# A minibinder against a PemK-like protein

The starting design is a 92-residue minibinder that lies along a helix of its target, a PemK-like protein from Eubacteriales.

Target sequence: MITEGEIWLVNFPFEENPNQFLPRPVIVLNVDLPQILSTKVTKHDPRATDRYDTPIQYWKEANLKYPSTARVSKTVPLKLSNFIHFIGRANFNDLLKIQEMYTEFFFKHM

Starting binder sequence: QTLKERLKDMLDLLKRFRDGGGSGQHKKQALKVLRSQVIKIVKKNPVDDSEDKIVIELLSALKELLKKIDEKLDSESFFSSSNSDDDDDDEY

Predicted complex (target, then binder):
């Protein structure tokens, strides 16, 4: 069962071509089936142009290969069918920070 | 930032969410994330007797407001959110 704080490899849709997918890791922020709210993870550093890019401090214990960034502005609802395989679990403090950035992003930009 | 300040900020965000705009489904998902944040903060910060009346009141207010907003959102229509994927992370 997929639960919040888990990191999974998923088929993540391209915005410009939503019929196309690229496998990439995500952090699960909330599960309200059939929707699984997930934040895109990248190995790139936080961007100066997006204040909601959130570094994953404890990336190694989460079983990520590289120092990684949560792209909070790229948080999307996924379906269970998008999930490929489990990677790890985000540290409690990382997950809490990412959730805080997401709720701030949502309320200030919606 | 102190626990009280964090709780007050969360309560303010919830009130703004209740009163503000946004898509119904996307708004509902954001509320559920905020609800999860509150639960985590409560578990991480056990009640202290000397300052706990204010913290207890803030936590109660947050829980009650979340319940009322969640009930209201279950009756609202849903909207799709945009999924933007930029060009800088094609691999991991």
């Amino acid at each position: 069962m997929i639960t919040e704080g888990e990191i999974w490899l998923v088929n993540f849709p391209f915005e410009e071509n939503p019929n196309q997918f690229l496998p990439r890791p995500v952090i699960v922020l909330n599960v309200d089936l059939p929707q699984i709210l997930s934040t895109k993870v990248t190995k790139h550093d936080p961007r100066a142009t997006d204040r909601y890019d959130t570094p994953i401090q404890y990336w190694k214990e989460a079983n990520l290969k590289y120092p990684s960034t949560a792209r909070v502005s790229k948080t999307v609802p996924l379906k269970l069918s998008n999930f490929i395989h489990f990677i790890g679990r985000a540290n409690f403090n990382d997950l809490l920070k990412i959730q805080e950035m997401y709720t701030e992003f949502f309320f200030k930009h919606m | 930032q102190t626990l009280k300040e964090r709780l007050k900020d969360m309560l303010d965000l919830l009130k703004r969410f209740r009163d503000g705009g946004g898509s119904g489904q996307h708004k509902k998902q954001a509320l559920k994330v905020l609800r999860s944040q509150v639960i985590k903060i409560v578990k991480k910060n056990p009640v202290d007797d000397s300052e706990d009346k204010i913290v207890i009141e803030l936590l109660s207010a947050l829980k009650e407001l979340l319940k009322k907003i969640d009930e209201k959102l279950d009756s609202e229509s849903f909207f799709s959110s945009s999924n933007s994927d930029d060009d800088d992370d094609d691999e991991y």

All structures and binding outcomes here are model predictions, and experiments might show something different.

The binder's second helix supplies most of the interface, running from the target's strand residues Asp32 and Gln35, across Tyr102 and Thr103, to Phe92 and Glu4. Its first helix reaches the target's Glu100, Phe106 and Phe107. Each variant is compared with the parent, meaning the best design so far, and all mutations are in the binder.

## Q29N and Q37Y

In helix 2, Gln29 hydrogen-bonds to the target's Gln35 and rests on Leu37. Binder Gln37 lies against the target's Leu96, Gln99 and Glu100 and hydrogen-bonds to Thr103. In silico, Q29N with Q37Y should leave affinity about the same, so the parent stays. Both new residues keep the packing but lose the hydrogen bonds. Those bonds may be dispensable, or the tyrosine's larger surface may compensate.

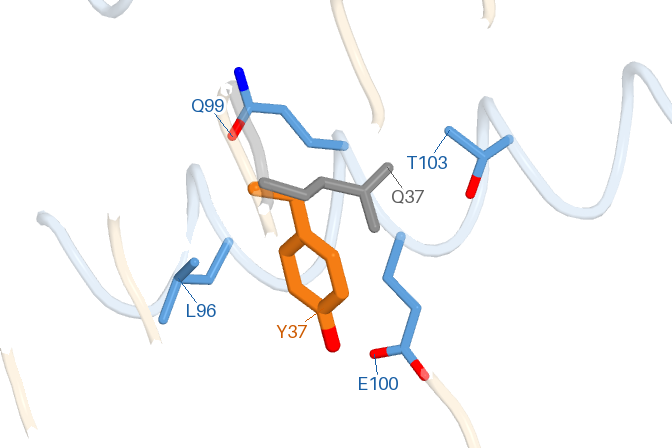
Q37Y beside target Leu96, Gln99, Glu100 and Thr103, with the old side chain gray, the new one orange and target residues blue. The close-ups each come from a single predicted structure, whose polar contacts are dashed; the description keeps to bonds found in a majority of the models.

## A30K and Y92R

Ala30, in helix 2, sits against the target's Phe106, while Tyr92 ends the tail and has no lasting contact. Predicted binding goes down with this pair, and the variant has no reliable placement. A long, charged lysine may fit poorly where a methyl group meets an aromatic ring, though the tail mutation could contribute.

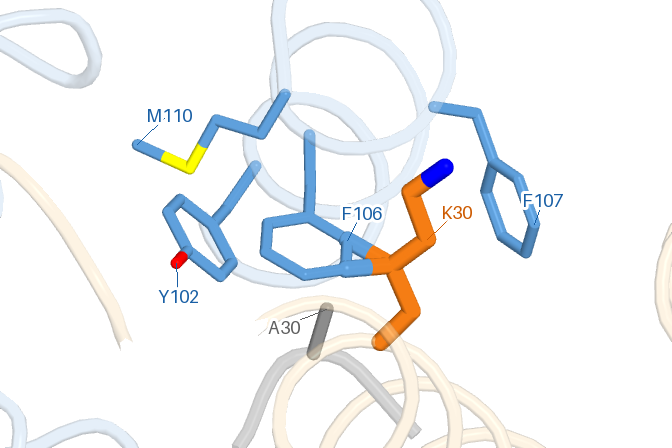
A30K with target Tyr102, Phe106, Phe107 and Met110.

## L13F and Q29I

Leu13, in helix 1, leans on the target's Phe107, and Gln29 bonds to the target's Gln35. If the binder takes on L13F and Q29I, its engagement will likely be impaired. The model cannot settle on a binding mode. Phenylalanine may crowd the target's ring, and isoleucine removes a polar group at the target's strands.

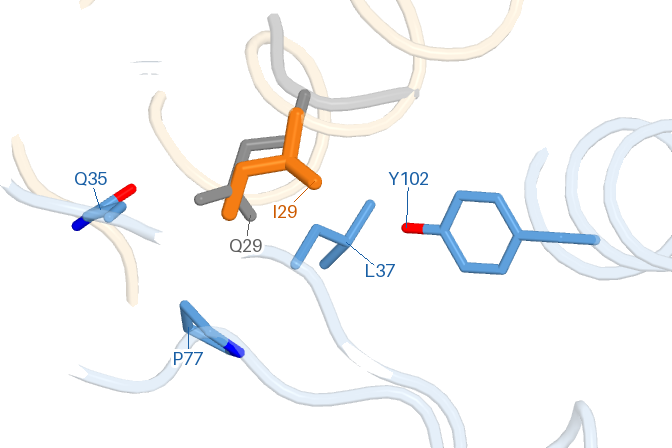
Q29I, overlaid on the earlier design's pose, with target Gln35, Leu37, Pro77 and Tyr102.

## L13F and K28H

Here the replacement of Leu13, next to the target's Phe107, is paired with a mutation of Lys28, which grazes the target's Asp32 from helix 2. The pair is a predicted loser for binding, with an uncertain pose. Two setbacks sharing L13F cast suspicion on the bulkier ring, although histidine also gives up most of the positive charge near an acid.

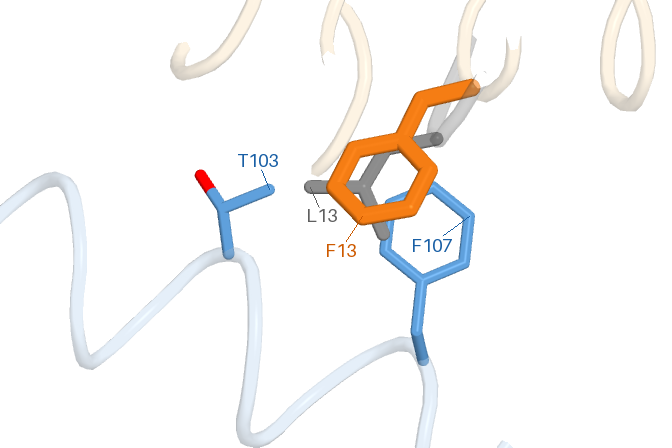
L13F with target Thr103 and Phe107.

## K32R and D85G

Binder Lys32, in helix 2, lies against the target's Asp32 and forms a salt bridge with it. Asp85 is in the tail, without a stable partner. Set against the parent, the variant shows inferior predicted binding and cannot be placed with confidence. Arginine keeps the charge, so its broader tip or the tail glycine may be responsible; the contacts do not say.

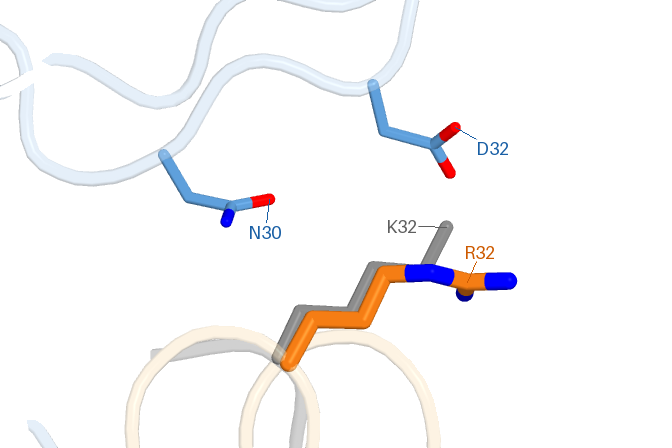
K32R with target Asn30 and Asp32.

## F17V and V33L

Phe17, in helix 1, meets the target's Phe106 and Phe107. Val33, central in helix 2, nestles against the target's Gln99, Tyr102 and Thr103. This variant is predicted to bind less tightly than the parent, and its position is unresolved. Both sites remain hydrophobic, which points to shape: valine may fall short of the rings, or leucine may overfill a snug site.

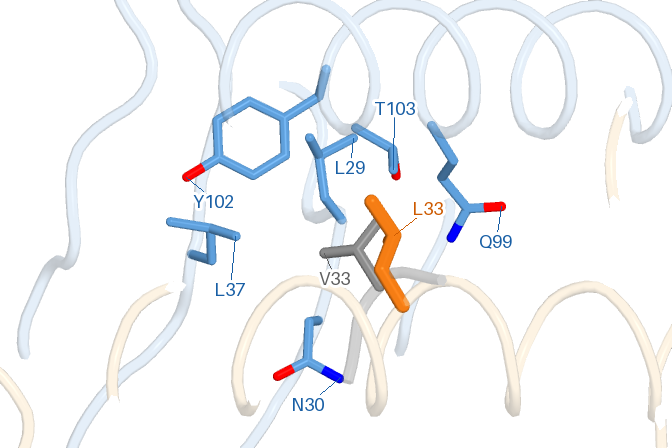
V33L with target Leu29, Asn30, Leu37, Gln99, Tyr102 and Thr103.

## Q29K and E91A

Gln29 touches the target's Gln35 and Leu37, while Glu91 in the tail has no regular contact. In silico, these mutations should lower affinity. No dependable pose emerges. Lysine is longer than glutamine and cannot accept a hydrogen bond, so this site may prefer a neutral amide such as glutamine or asparagine.

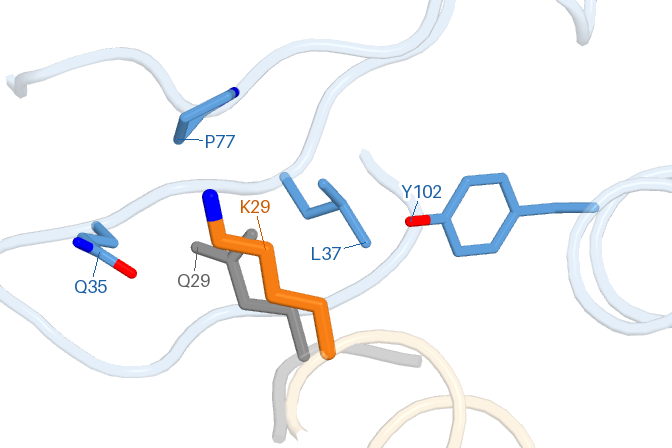
Q29K with target Gln35, Leu37, Pro77 and Tyr102.

## K32W and Y92Q

This variant replaces Lys32, the salt-bridge partner of the target's Asp32, and the unengaged terminal Tyr92. Computed binding goes down, and the arrangement of the complex is in doubt. Tryptophan cannot form the salt bridge and, like arginine, is bulkier than lysine. The site may need a slender cation, but both substitutions come with tail mutations.

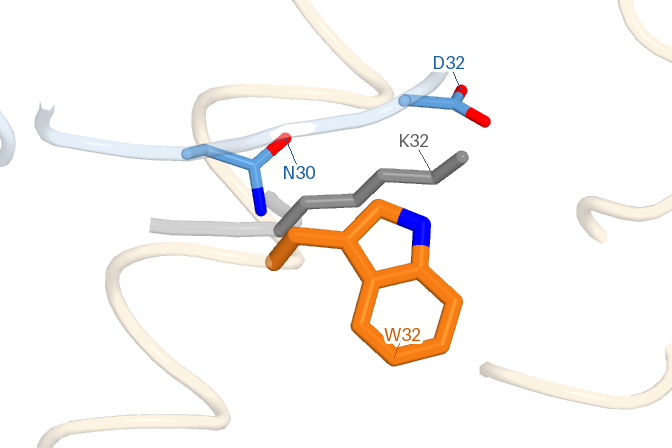
K32W with target Asn30 and Asp32.

## L13V and V33E

Leu13 contacts the target's Phe107, and Val33 is set among the target's Gln99, Tyr102 and Thr103. With L13V and V33E, engagement will likely be impaired. The binder finds no convincing seat. Burying a carboxylate in mid-interface is probably costly, and valine may be too short to reach Phe107.

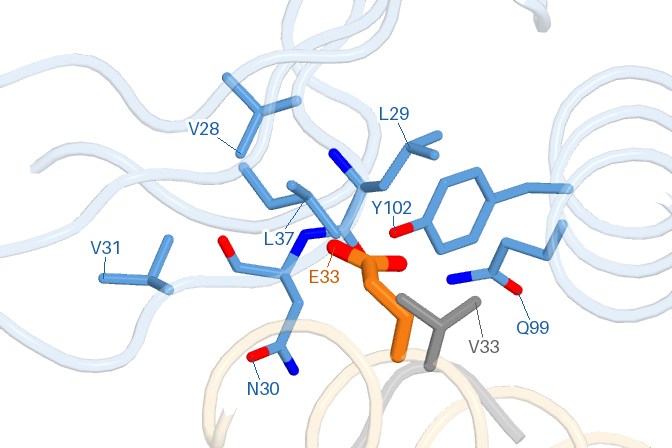
V33E, overlaid on the earlier design's pose, with target Leu29, Asn30, Leu37, Gln99 and Tyr102.

## Q37F and K40E

Gln37 hydrogen-bonds to the target's Thr103. One turn along, Lys40 lays its carbon chain over the target's Phe92, Leu95 and Leu96 and forms a salt bridge with Glu4. The prediction makes this pair a loser for binding, with no trustworthy pose. Because an earlier variant tolerates tyrosine at position 37, the likelier cause is the charge reversal facing Glu4.

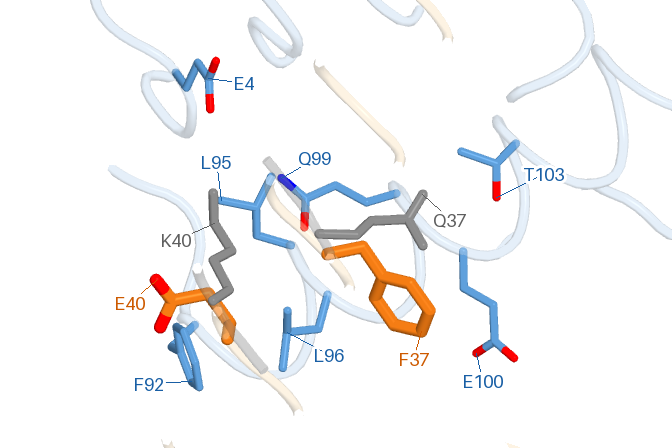
Q37F and K40E with target Glu4, Phe92, Leu95, Leu96, Gln99, Glu100 and Thr103.

## K43Q and I56A

Neither Lys43, in helix 2, nor Ile56, in helix 3, has a persistent target contact. Set against the parent, this variant shows superior predicted binding, and it becomes the new parent.

Gln43 just brushes the target's Phe92, Ala56 stays off the interface, and the binder shifts. Its Gln25 switches its hydrogen bond from the target's Gln35 to Asp32, its Lys28 gains a salt bridge to Asp32, and its Gln29 bonds to Asn30. Its Lys32 loses some packing against Asp32. The benefit probably comes from this repositioning, which cannot be assigned to either mutation alone.

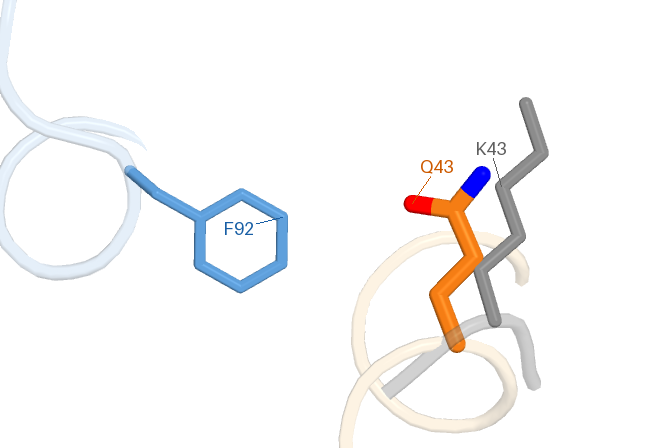
K43Q with target Phe92.

## K40H and D87K

In the parent, Lys40 pairs with the target's Glu4 and stretches across Phe92, Leu95, Leu96 and Gln99. Asp87 is an unengaged tail residue. The variant is predicted to bind far less tightly and has no well-defined pose. Histidine, like glutamate, lacks lysine's reach and dependable positive charge, which suggests that both matter here, although neither replacement is tested alone.

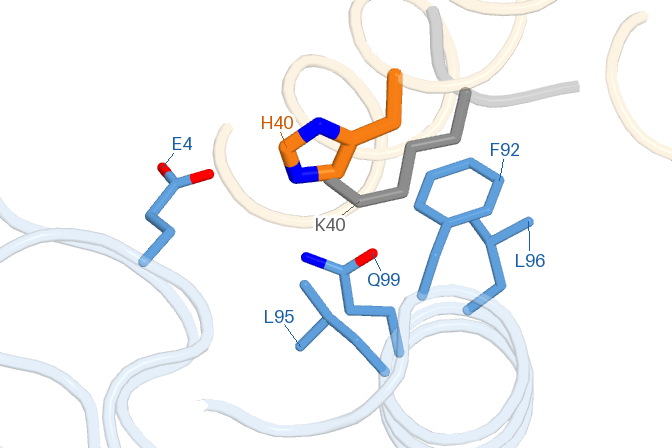
K40H with target Glu4, Phe92, Leu95, Leu96 and Gln99.

## Q29L and S36Q

Gln29 now hydrogen-bonds to the target's Asn30 and touches Leu37. Ser36, also in helix 2, hydrogen-bonds to the target's Glu4 and Gln99. In silico, the pair should lower affinity sharply, and the placement becomes unreliable. Leucine removes the amide at position 29, while glutamine may be too long for the space where serine makes its bonds.

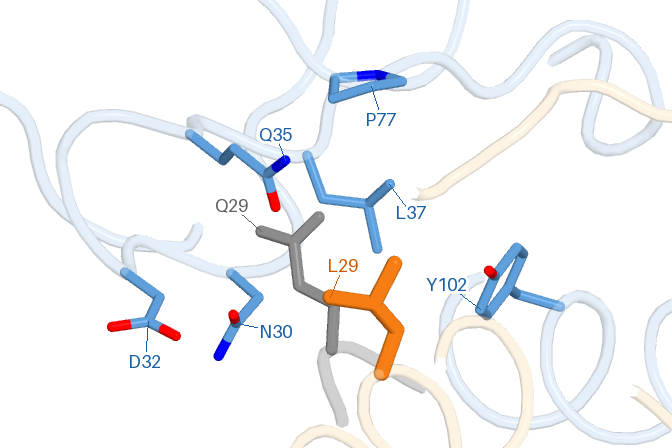
Q29L with target Asn30, Asp32, Gln35, Leu37, Pro77 and Tyr102.

## D9L and K27V

Asp9, in helix 1, has no consistent target contact, and Lys27, in helix 2, only skims the target's Phe106 in this parent. Predicted binding goes up by a large margin, and both mutations are carried forward.

Leu9 lightly touches the target's Glu104, Val27 lightly touches Phe106, and the binder's Met10 now packs against Glu100. Such modest contacts do not fully explain the gain. Removing an acid near Glu104 may relieve repulsion, and valine may suit the aromatic surroundings better than lysine, but the two effects are not separated.

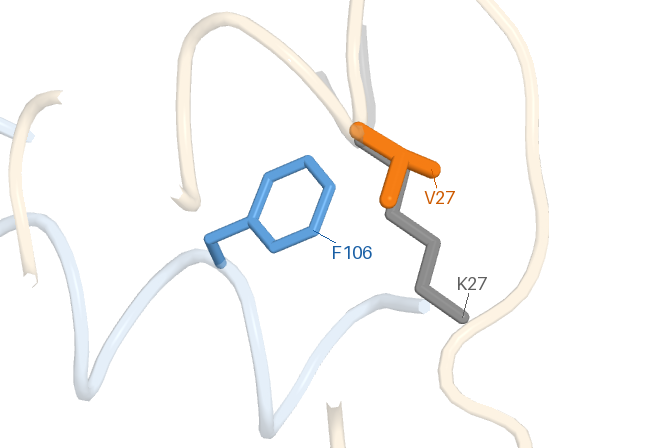
K27V with target Phe106.

## R16L and I41L

Arg16, in helix 1, makes glancing contact with the target's Phe107, as Ile41, in helix 2, does with Leu96 and Glu100. If the binder takes on both leucines, its engagement will likely be severely impaired.

Leu16 still grazes Phe107, and Leu41 grazes only Leu96. The binder's Val27 and Ala30 gain packing against the target's Phe106 and Phe107 respectively, but its Met10 loses Glu100 and its Leu13 loses Phe107. Helix 1 seems to be seated less well, and the gains on helix 2 apparently do not compensate.

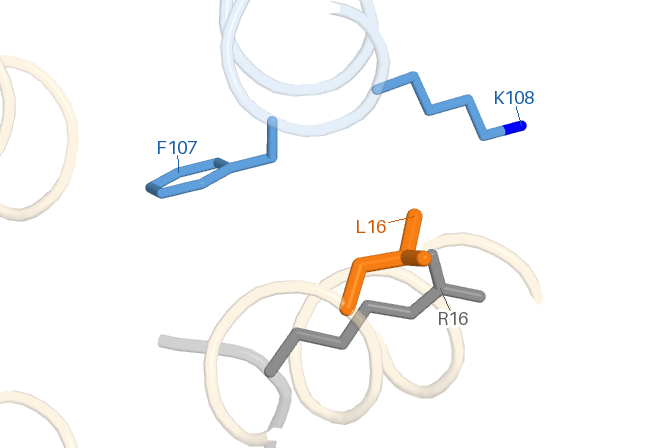
R16L with target Phe107 and Lys108.

## G22A and K28R

Gly22, in the loop before helix 2, just reaches the target's Met110, and Lys28 forms a salt bridge with the target's Asp32. This pair is predicted to be neutral for binding and is not kept. Ala22 retains the faint contact and Arg28 the salt bridge, so either cation seems to serve. The binder's Lys32 regains packing against Asp32, while its Gln29 loses the bond to Asn30.

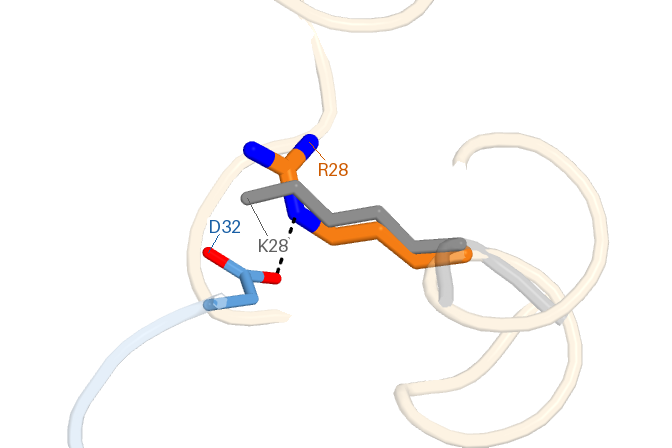
K28R with target Asp32.

## L9F and F17M

In helix 1, Leu9 is at the fringe of the target's Glu104, and Phe17 no longer holds a lasting contact. The variant's predicted binding is about level with the parent's, which is retained. Phe9 packs against Glu104 and Met17 against the target's Phe107, so extra contact along this edge does not necessarily bring a gain.

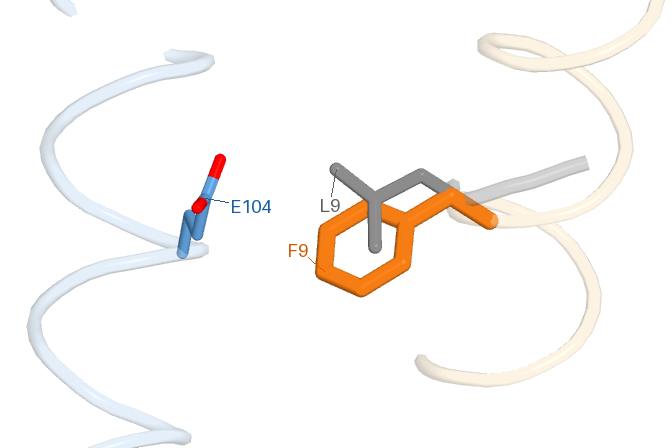
L9F with target Glu104.

## What the target asks of a binder

The best design carries D9L, K27V, K43Q and I56A. It is predicted to bind far better than the starting design, with a confidently modelled interface.

Final binder sequence: QTLKERLKLMLDLLKRFRDGGGSGQHVKQALKVLRSQVIKIVQKNPVDDSEDKIVAELLSALKELLKKIDEKLDSESFFSSSNSDDDDDDEY

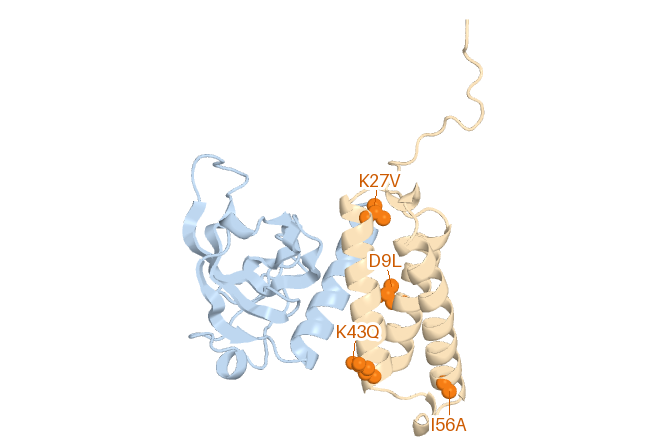
The final complex, with the target pale blue, the binder pale orange and side chains that differ from the start as orange spheres.

Since mutations come in pairs, the preferences of single positions are inferences. The predictions favor a closely fitted helix 2 with small side chains at its center: Ala30 against the target's Phe106, Val33 among the target's Leu29, Gln99, Tyr102 and Thr103, and Ser36 bonding to the target's Glu4 and Gln99. Binder position 37 accepts glutamine or tyrosine, and position 29 appears to prefer a neutral amide.

Positive charge is favored at both ends of this helix. Lys40 meets the target's Glu4 while covering the hydrophobic patch around Phe92. Lys32, with lysine or arginine at position 28, meets the target's Asp32. On helix 1, Arg6 and Met10 engage the target's Glu100, and a mid-sized Leu13 fits against Thr103 and Phe107.

The predictions argue against adding bulk or charge at the center, resizing Leu13, replacing Lys32 or Lys40, and swapping Arg16 and Ile41 together for leucines. They favor leaving the core intact and working at its margins, where the retained mutations, three of them removing a charge, appear to help the existing interface settle.